# Nanobody variants against a YCII-related domain-containing protein

The target is a YCII-related domain-containing protein.

Target sequence: MYVVSLTYKVPEEIVDFHLKAHVAWLQDAFDQGVFIVAGRKIPRTGALLLSNADRALLDAALVKDPFYVNGVAEFEVMEFHANRVAPGYENLLDS

Starting nanobody, numbered sequentially along the chain: EVQLVESGGGLVKPGGSLRLSCAASGFTFSTYYMAWFRQAPGKEREFVSAISSRGSTYYADSVKGRFTISRDNAKNSLYLQMNSLRAEDTAVYYCARMTYTRTPTGYLLDMYWGQGTLVTVSS

Folding the sequences together gives this model.
Amino acid sequence: MYVVSLTYKVPEEIVDFHLKAHVAWLQDAFDQGVFIVAGRKIPRTGALLLSNADRALLDAALVKDPFYVNGVAEFEVMEFHANRVAPGYENLLDS
Amino acid sequence: EVQLVESGGGLVKPGGSLRLSCAASGFTFSTYYMAWFRQAPGKEREFVSAISSRGSTYYADSVKGRFTISRDNAKNSLYLQMNSLRAEDTAVYYCARMTYTRTPTGYLLDMYWGQGTLVTVSS
Repeated sequence: MYVVSLTYKVPEEIVDFHLKAHVAWLQDAFDQGVFIVAGRKIPRTGALLLSNADRALLDAALVKDPFYVNGVAEFEVMEFHANRVAPGYENLLDS
Repeated sequence: EVQLVESGGGLVKPGGSLRLSCAASGFTFSTYYMAWFRQAPGKEREFVSAISSRGSTYYADSVKGRFTISRDNAKNSLYLQMNSLRAEDTAVYYCARMTYTRTPTGYLLDMYWGQGTLVTVSS
């Protein structure tokens, strides 16, 4: 399972210029099953994405993000084993 | 020194074909995920196609069935065969290498970009 951390590296005006395209990309990635959670960081310095996709599918999605392609954010990928889940989330377990 | 040099761009009529090439040097080409992007005038750079080190291929919906990405690891070369070209395919096409750099907490995604080759689809 993967956590992707986006950290903004440009002023808010540049983020806003690319935001519509980024949101369209994000919706498409959810529709393809790439991500299972996405959210804004607190404090608002970027976003976090959670993925249960294959690494190849994740990589293909990330390189398409307008925020990456246009230098809006840095992307860091962390991998972990989902060894424990709450009741009702058993489909997330690393098998 | 890492280099990506695109070639094969040009002027073509709608419905025509072009084959783009990207000559890679300065790194172990066979181990890297490679991609094609494009940028039309006044628009954002957008994804076209990618190929993993193991040969898995990915395409933007707008080019599926018309474009084919391939690689030749022995020649350190990436290709994009473009068929059934349309006016909306007019753009500068960029070869790109995806790179991950280790950090204390994970891997930072980074792309190395070529200089681009112009494709113009016009009557």

Every structure and change in binding described here is predicted, and none is measured.

## Variant 1: Y107G

Y107, in the binder's CDR3, shares a backbone-to-backbone hydrogen bond with target V77. With glycine here, the nanobody is less likely to bind, by the model, and the starting design remains the parent. No reliable pose emerges. Glycine could make the same bond, so its flexibility may leave the backbone poorly positioned to do so.

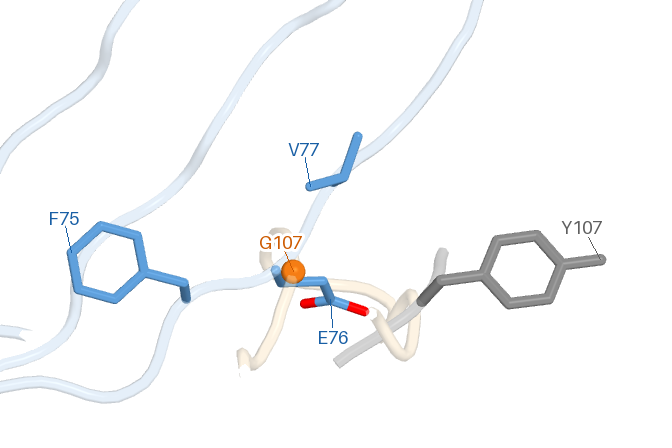
Y107G laid onto the parent's pose, with the old side chain in gray, the new residue in orange and target F75, E76 and V77 in blue. Dashes in these pictures mark polar contacts in a single prediction; the text follows the consensus of the predictions, so the two can differ.

## Variant 2: M111I

M111 in CDR3 rests against target V63 and Y68, and its backbone hydrogen-bonds to Y68. Isoleucine is expected to reduce affinity and is not kept. The variant cannot be placed with confidence. Both residues are hydrophobic, which suggests that the shorter, β-branched shape fits less well than a flexible methionine.

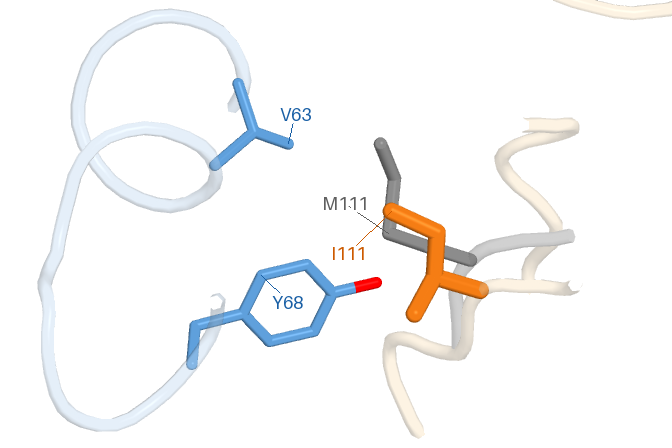
M111I beside target V63 and Y68.

## Variant 3: M98Y

Tyrosine replaces CDR3 residue M98, which touches target D59 and V63. Predicted affinity is lower, so methionine stays. There is no dependable pose to inspect, but a rigid aromatic ring may be too bulky for the space against this target helix.

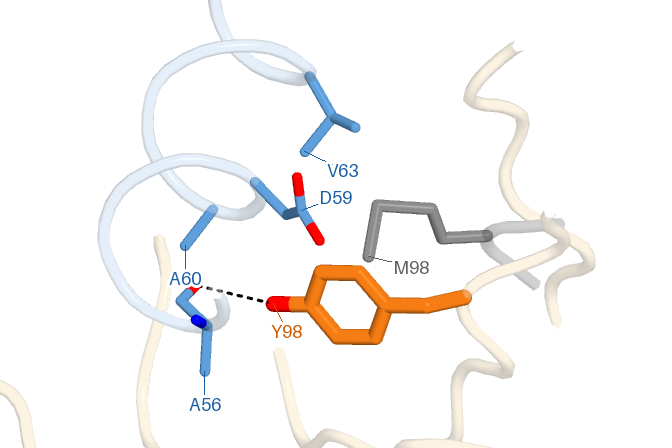
M98Y with target A56, D59, A60 and V63.

## Variant 4: D110R

D110 in CDR3 meets the target through a hydrogen bond from its backbone to target Y68. Arginine is expected to enhance affinity, and this variant becomes the parent. R110 forms a salt bridge with target E74 in place of the earlier contact. The likely benefit is that a long, positive side chain complements an acidic spot that aspartate could only repel.

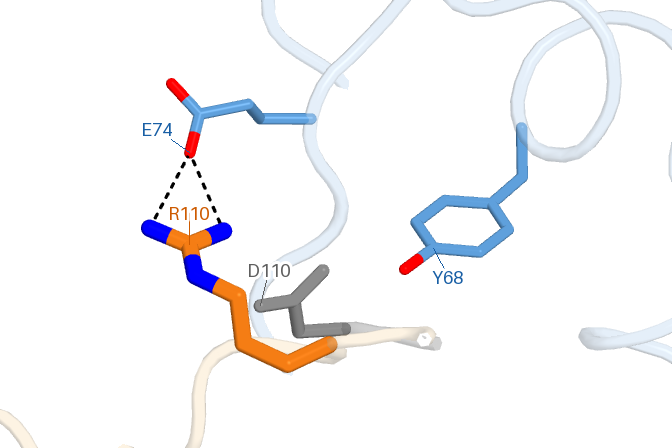
D110R with target Y68 and E74.

## Variant 5: Y107G

Glycine now replaces Y107 in the parent carrying R110, where the tyrosine still pairs its backbone with that of target V77. Predicted affinity is far lower, and the replacement is dropped. Again no trustworthy pose is found, so the salt bridge apparently cannot make up for whatever support tyrosine gives the loop.

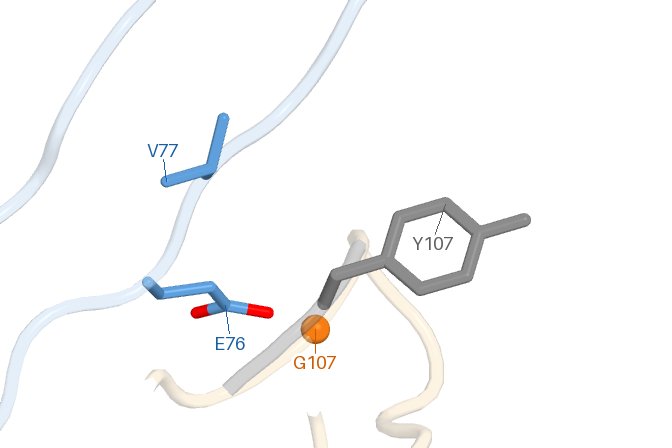
Y107G near target E76 and V77.

## Variant 6: Y33M

In the current parent, Y33 of CDR1 only grazes target A60 and V63. The methionine variant is expected to be a stronger binder and takes over as parent. M33 lies against target D59 and A60, although binder R45 loses a backbone hydrogen bond to target N70. A nonpolar side chain without tyrosine's hydroxyl may settle more closely onto the helix.

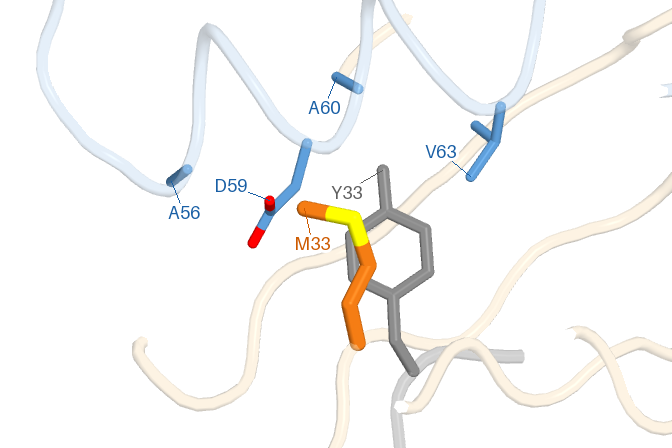
Y33M facing target A56, D59, A60 and V63.

## Variant 7: M33F

Phenylalanine replaces the binder's new M33, which contacts target D59 and A60. The change is predicted to be harmless but brings no gain, so the parent keeps methionine. F33 holds those contacts and adds target V63, while binder L109 loses touch with target L62. A ring is evidently tolerated here, which points to the hydroxyl as tyrosine's possible drawback.

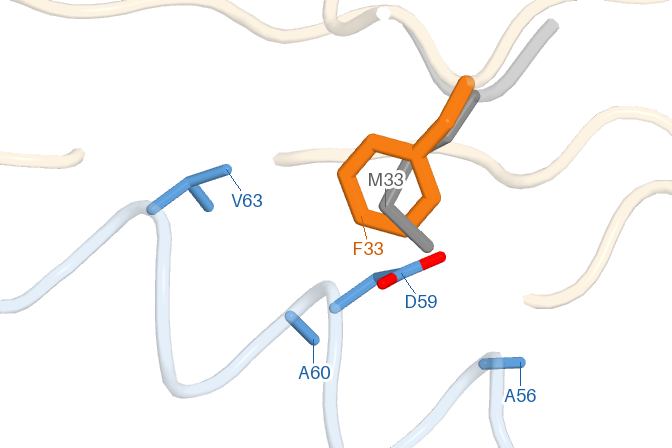
M33F alongside target A56, D59, A60 and V63.

## Variant 8: T101I

T101 lies in CDR3 and has no persistent contact with the target. With isoleucine, predicted affinity is essentially unchanged, and the parent stands. I101 finds no lasting partner either. The position probably tolerates this exchange because it sits outside the contact surface and both residues are β-branched.

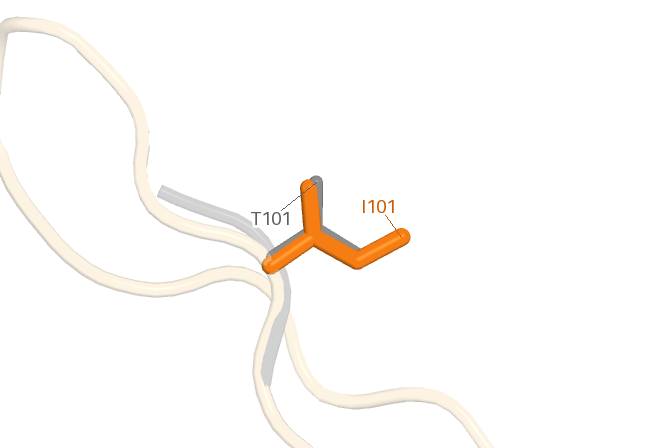
T101I, with no target residue near enough to draw.

## Variant 9: L108D

L108 in CDR3 leans on target E74 and E76. Aspartate makes the nanobody much less likely to bind, by the model, and is not carried forward. The binder adopts a different pose, in which D108 has no stable contact. Repulsion is the likely cause: leucine can cover the aliphatic parts of the glutamates, whereas aspartate brings another negative charge to them.

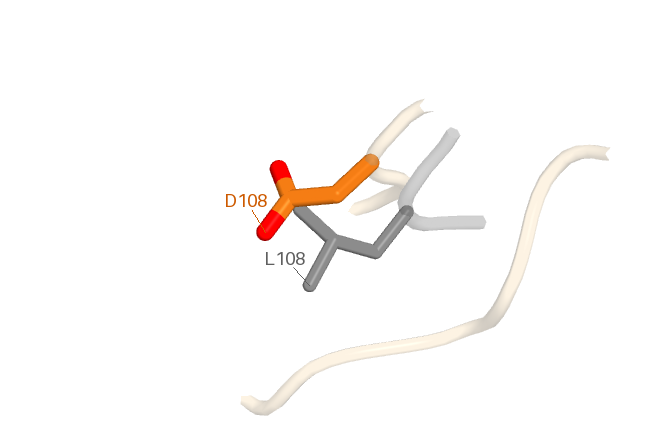
L108D with the parent laid onto the variant's pose and no target residue within drawing range.

## Variant 10: T105I

T105 in CDR3 hydrogen-bonds to target E76. Replacing it with isoleucine is predicted to be very harmful, so threonine remains. I105 has no consistent partner, and the losses spread: binder M33 leaves target D59, and binder F37 and F47 leave target V63. Isoleucine keeps the branching but lacks the hydroxyl, so that hydrogen bond may help seat the whole nanobody.

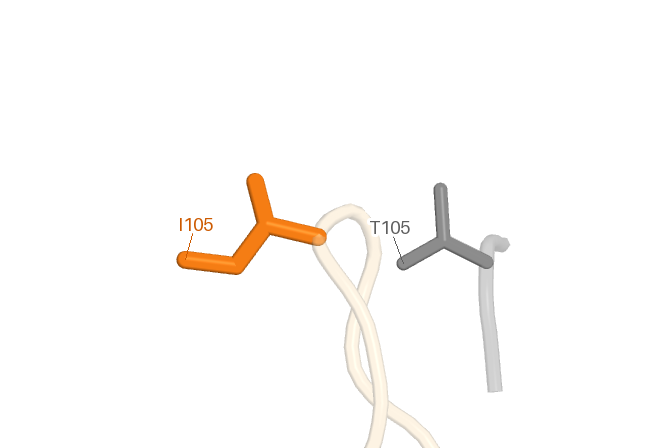
T105I with the parent superposed on the variant's pose and no target residue close enough to show.

## Variant 11: M98L

Leucine replaces binder M98, which sits against target D59 and V63. Predicted affinity is higher, making this variant the new parent. L98 touches the same residues, and binder L109 now also reaches target V63. Meanwhile, binder E44 loses its hydrogen bond to target H18, binder R45 its contact with target V69, and L109 its backbone bond to target Y68. The contacts alone do not explain the gain, though compact leucine may fit a space that tyrosine overfills.

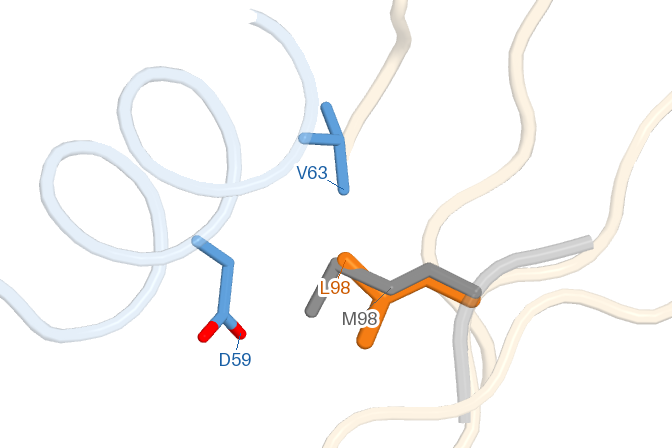
M98L against target D59 and V63.

## Variant 12: Y100R

Y100 in CDR3 lies across target R55, D59 and V77 and hydrogen-bonds to D59. The arginine variant is expected to be a much weaker binder and is set aside. R100 forms a salt bridge with D59, but it also brings its positive charge up against R55 and no longer touches V77. Among other shifts, binder Y107 gains contacts with D59 and V77, while binder G106 loses its bond to target E76. Repulsion and loss of the ring probably outweigh the new interactions.

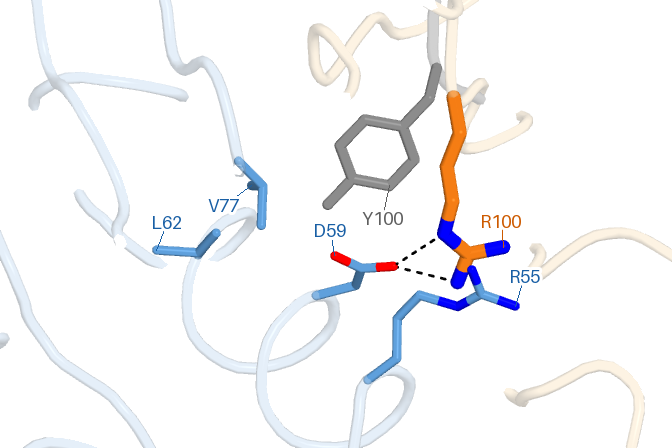
Y100R among target R55, D59, L62 and V77.

## Variant 13: Y58M

Y58 in CDR2 covers target L57 and A60. Methionine is expected to reduce affinity sharply, and the parent keeps tyrosine. M58 retains only A60. Binder M33 loses target A56, and binder F47 and L109 lose target V63, although framework E44 and R45 regain contacts with target H18 and V69, respectively. The broad ring may be what holds the nanobody flush against the helix.

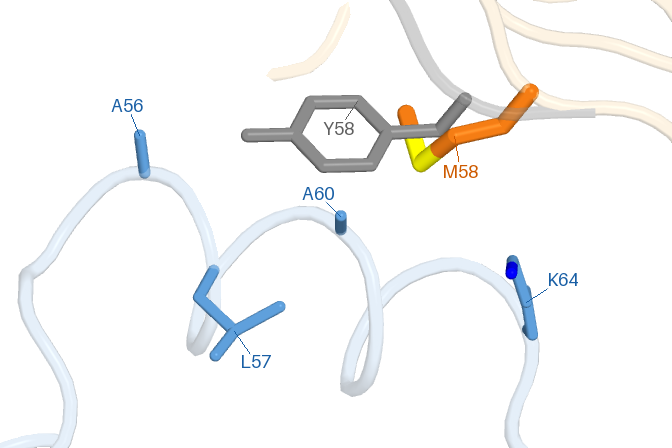
Y58M with target A56, L57, A60 and K64.

## Variant 14: M111P

Binder M111 still contacts target V63 and Y68, with a backbone hydrogen bond to the latter. With proline, predicted affinity is much lower, so the parent is unchanged. The model gives no convincing pose. Proline restricts the backbone and has no amide hydrogen to donate, and, like isoleucine, it lacks methionine's reach; any of these could contribute.

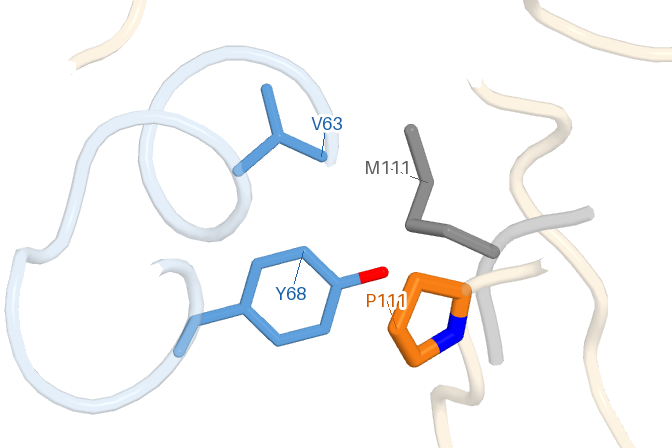
M111P next to target V63 and Y68.

## Variant 15: R110L

Leucine replaces binder R110, the salt-bridge partner of target E74. By the model, this variant is far less likely to bind, and arginine is retained. Its placement on the target is uncertain. Taken with D110R, the result suggests that the positive side chain is useful in itself, beyond simply removing an acid.

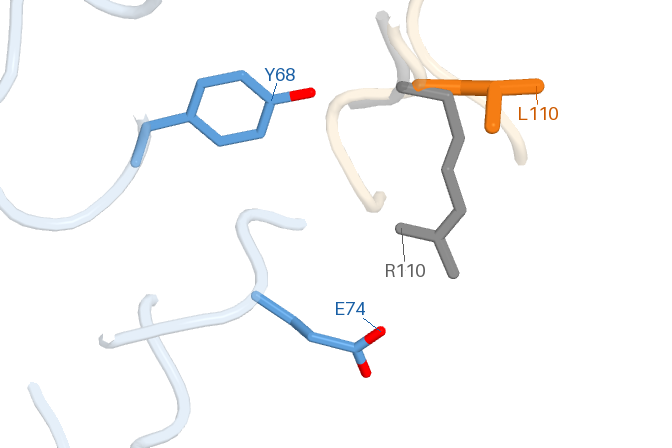
R110L laid onto the parent's pose, with target Y68 and E74.

## Variant 16: G106N

G106 in CDR3 hydrogen-bonds through its backbone to target E76. Asparagine is predicted to be highly harmful and is not adopted. No well-defined complex results. The loop may need a backbone conformation that favors glycine, or it may pass too close to the target strand to accommodate a side chain.

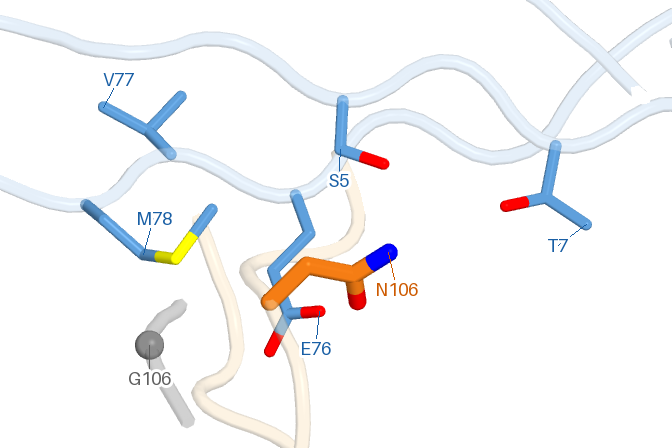
G106N overlaid on the parent's pose, near target S5, T7, E76, V77 and M78.

## Variant 17: Y100S

Serine replaces binder Y100, which spans target R55, D59 and V77 and hydrogen-bonds to D59. The expected result is a far weaker binder, so tyrosine stays. S100 makes only a hydrogen bond to R55. Binder L108 gains contact with target E74, but binder G106 again loses its bond to target E76. Since arginine also fares badly, polar contacts alone seem a poor substitute for the ring's packing.

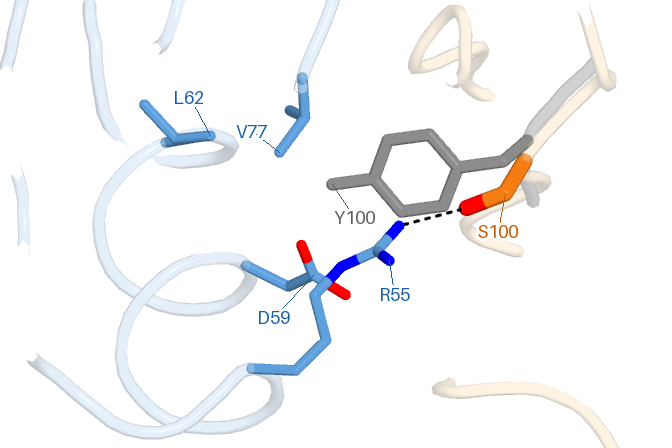
Y100S with target R55, D59, L62 and V77.

## Variant 18: G106K

Lysine takes the place of binder G106, whose backbone bonds to target E76. This is expected to reduce affinity greatly, and glycine is kept. The model settles on no reliable pose, despite a charge that could complement E76. As with asparagine, crowding or backbone strain is the plausible cause.

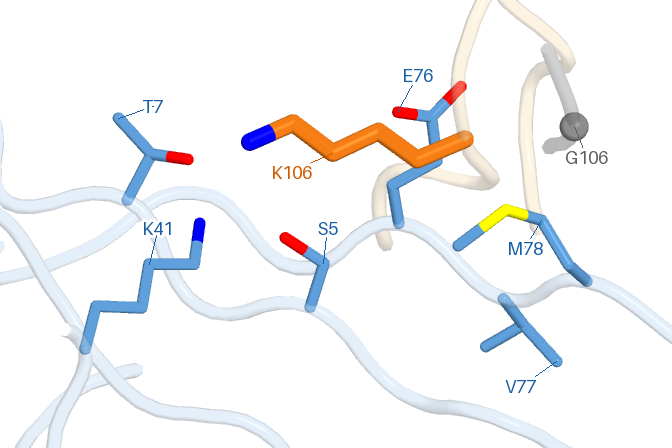
G106K laid onto the parent's pose, with target S5, T7, K41, E76, V77 and M78.

## The design carrying Y33M, M98L and D110R

The best design overall is variant 11, which carries Y33M, M98L and D110R. Its predicted affinity is far higher than that of the starting nanobody, and its interface is modelled with moderate confidence.

Final sequence: EVQLVESGGGLVKPGGSLRLSCAASGFTFSTYMMAWFRQAPGKEREFVSAISSRGSTYYADSVKGRFTISRDNAKNSLYLQMNSLRAEDTAVYYCARLTYTRTPTGYLLRMYWGQGTLVTVSS

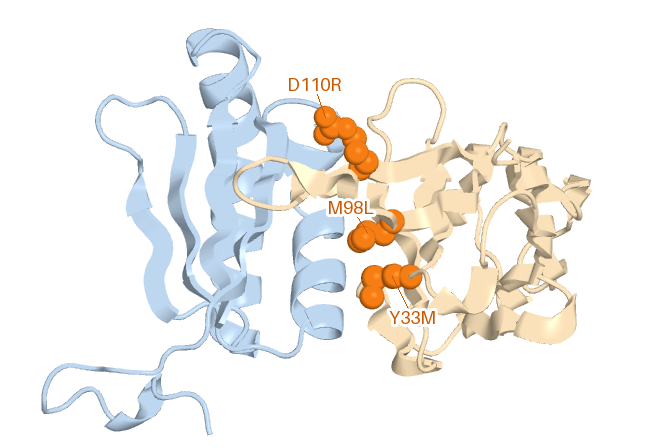
The whole final complex, with the target in pale blue, the binder in pale orange and the side chains of M33, L98 and R110 as orange spheres.

## What this target wants from a binder

The predictions favor a CDR3 that runs along the target strand from E74 to V77, with binder Y107 and L109 pairing their backbones with target V77 and F75. The strand's acidic side chains are best met by arginine at binder position 110, for E74, and by hydrogen bonds to E76 from binder T105 and the G106 backbone. Binder T103 also bonds to E76 but is untested. Glycine is preferred at 106, tyrosine at 107 and leucine at 108.

On the helical surface around target D59, A60 and V63, the predictions favor hydrophobic side chains of particular shapes. In the binder, these are methionine or phenylalanine at 33, leucine at 98 and methionine at 111. Tyrosine is preferred at 58 and at 100, where it links the target's helix and strand. Binder F37, F47 and L109 also gather around target V63, though no variant tests them.

The replacements to avoid, by the model, are an acid at binder position 108 or 110, loss of the charge at 110 or the hydroxyl at 105, a side chain at 106, and removal of the rings at 58, 100 or 107. Tyrosine is disfavored at 33 and 98, as are isoleucine and proline at 111. A new salt bridge is not enough by itself: arginine is predicted to help beside target E74 but to harm beside target D59, where it displaces a tyrosine and approaches target R55.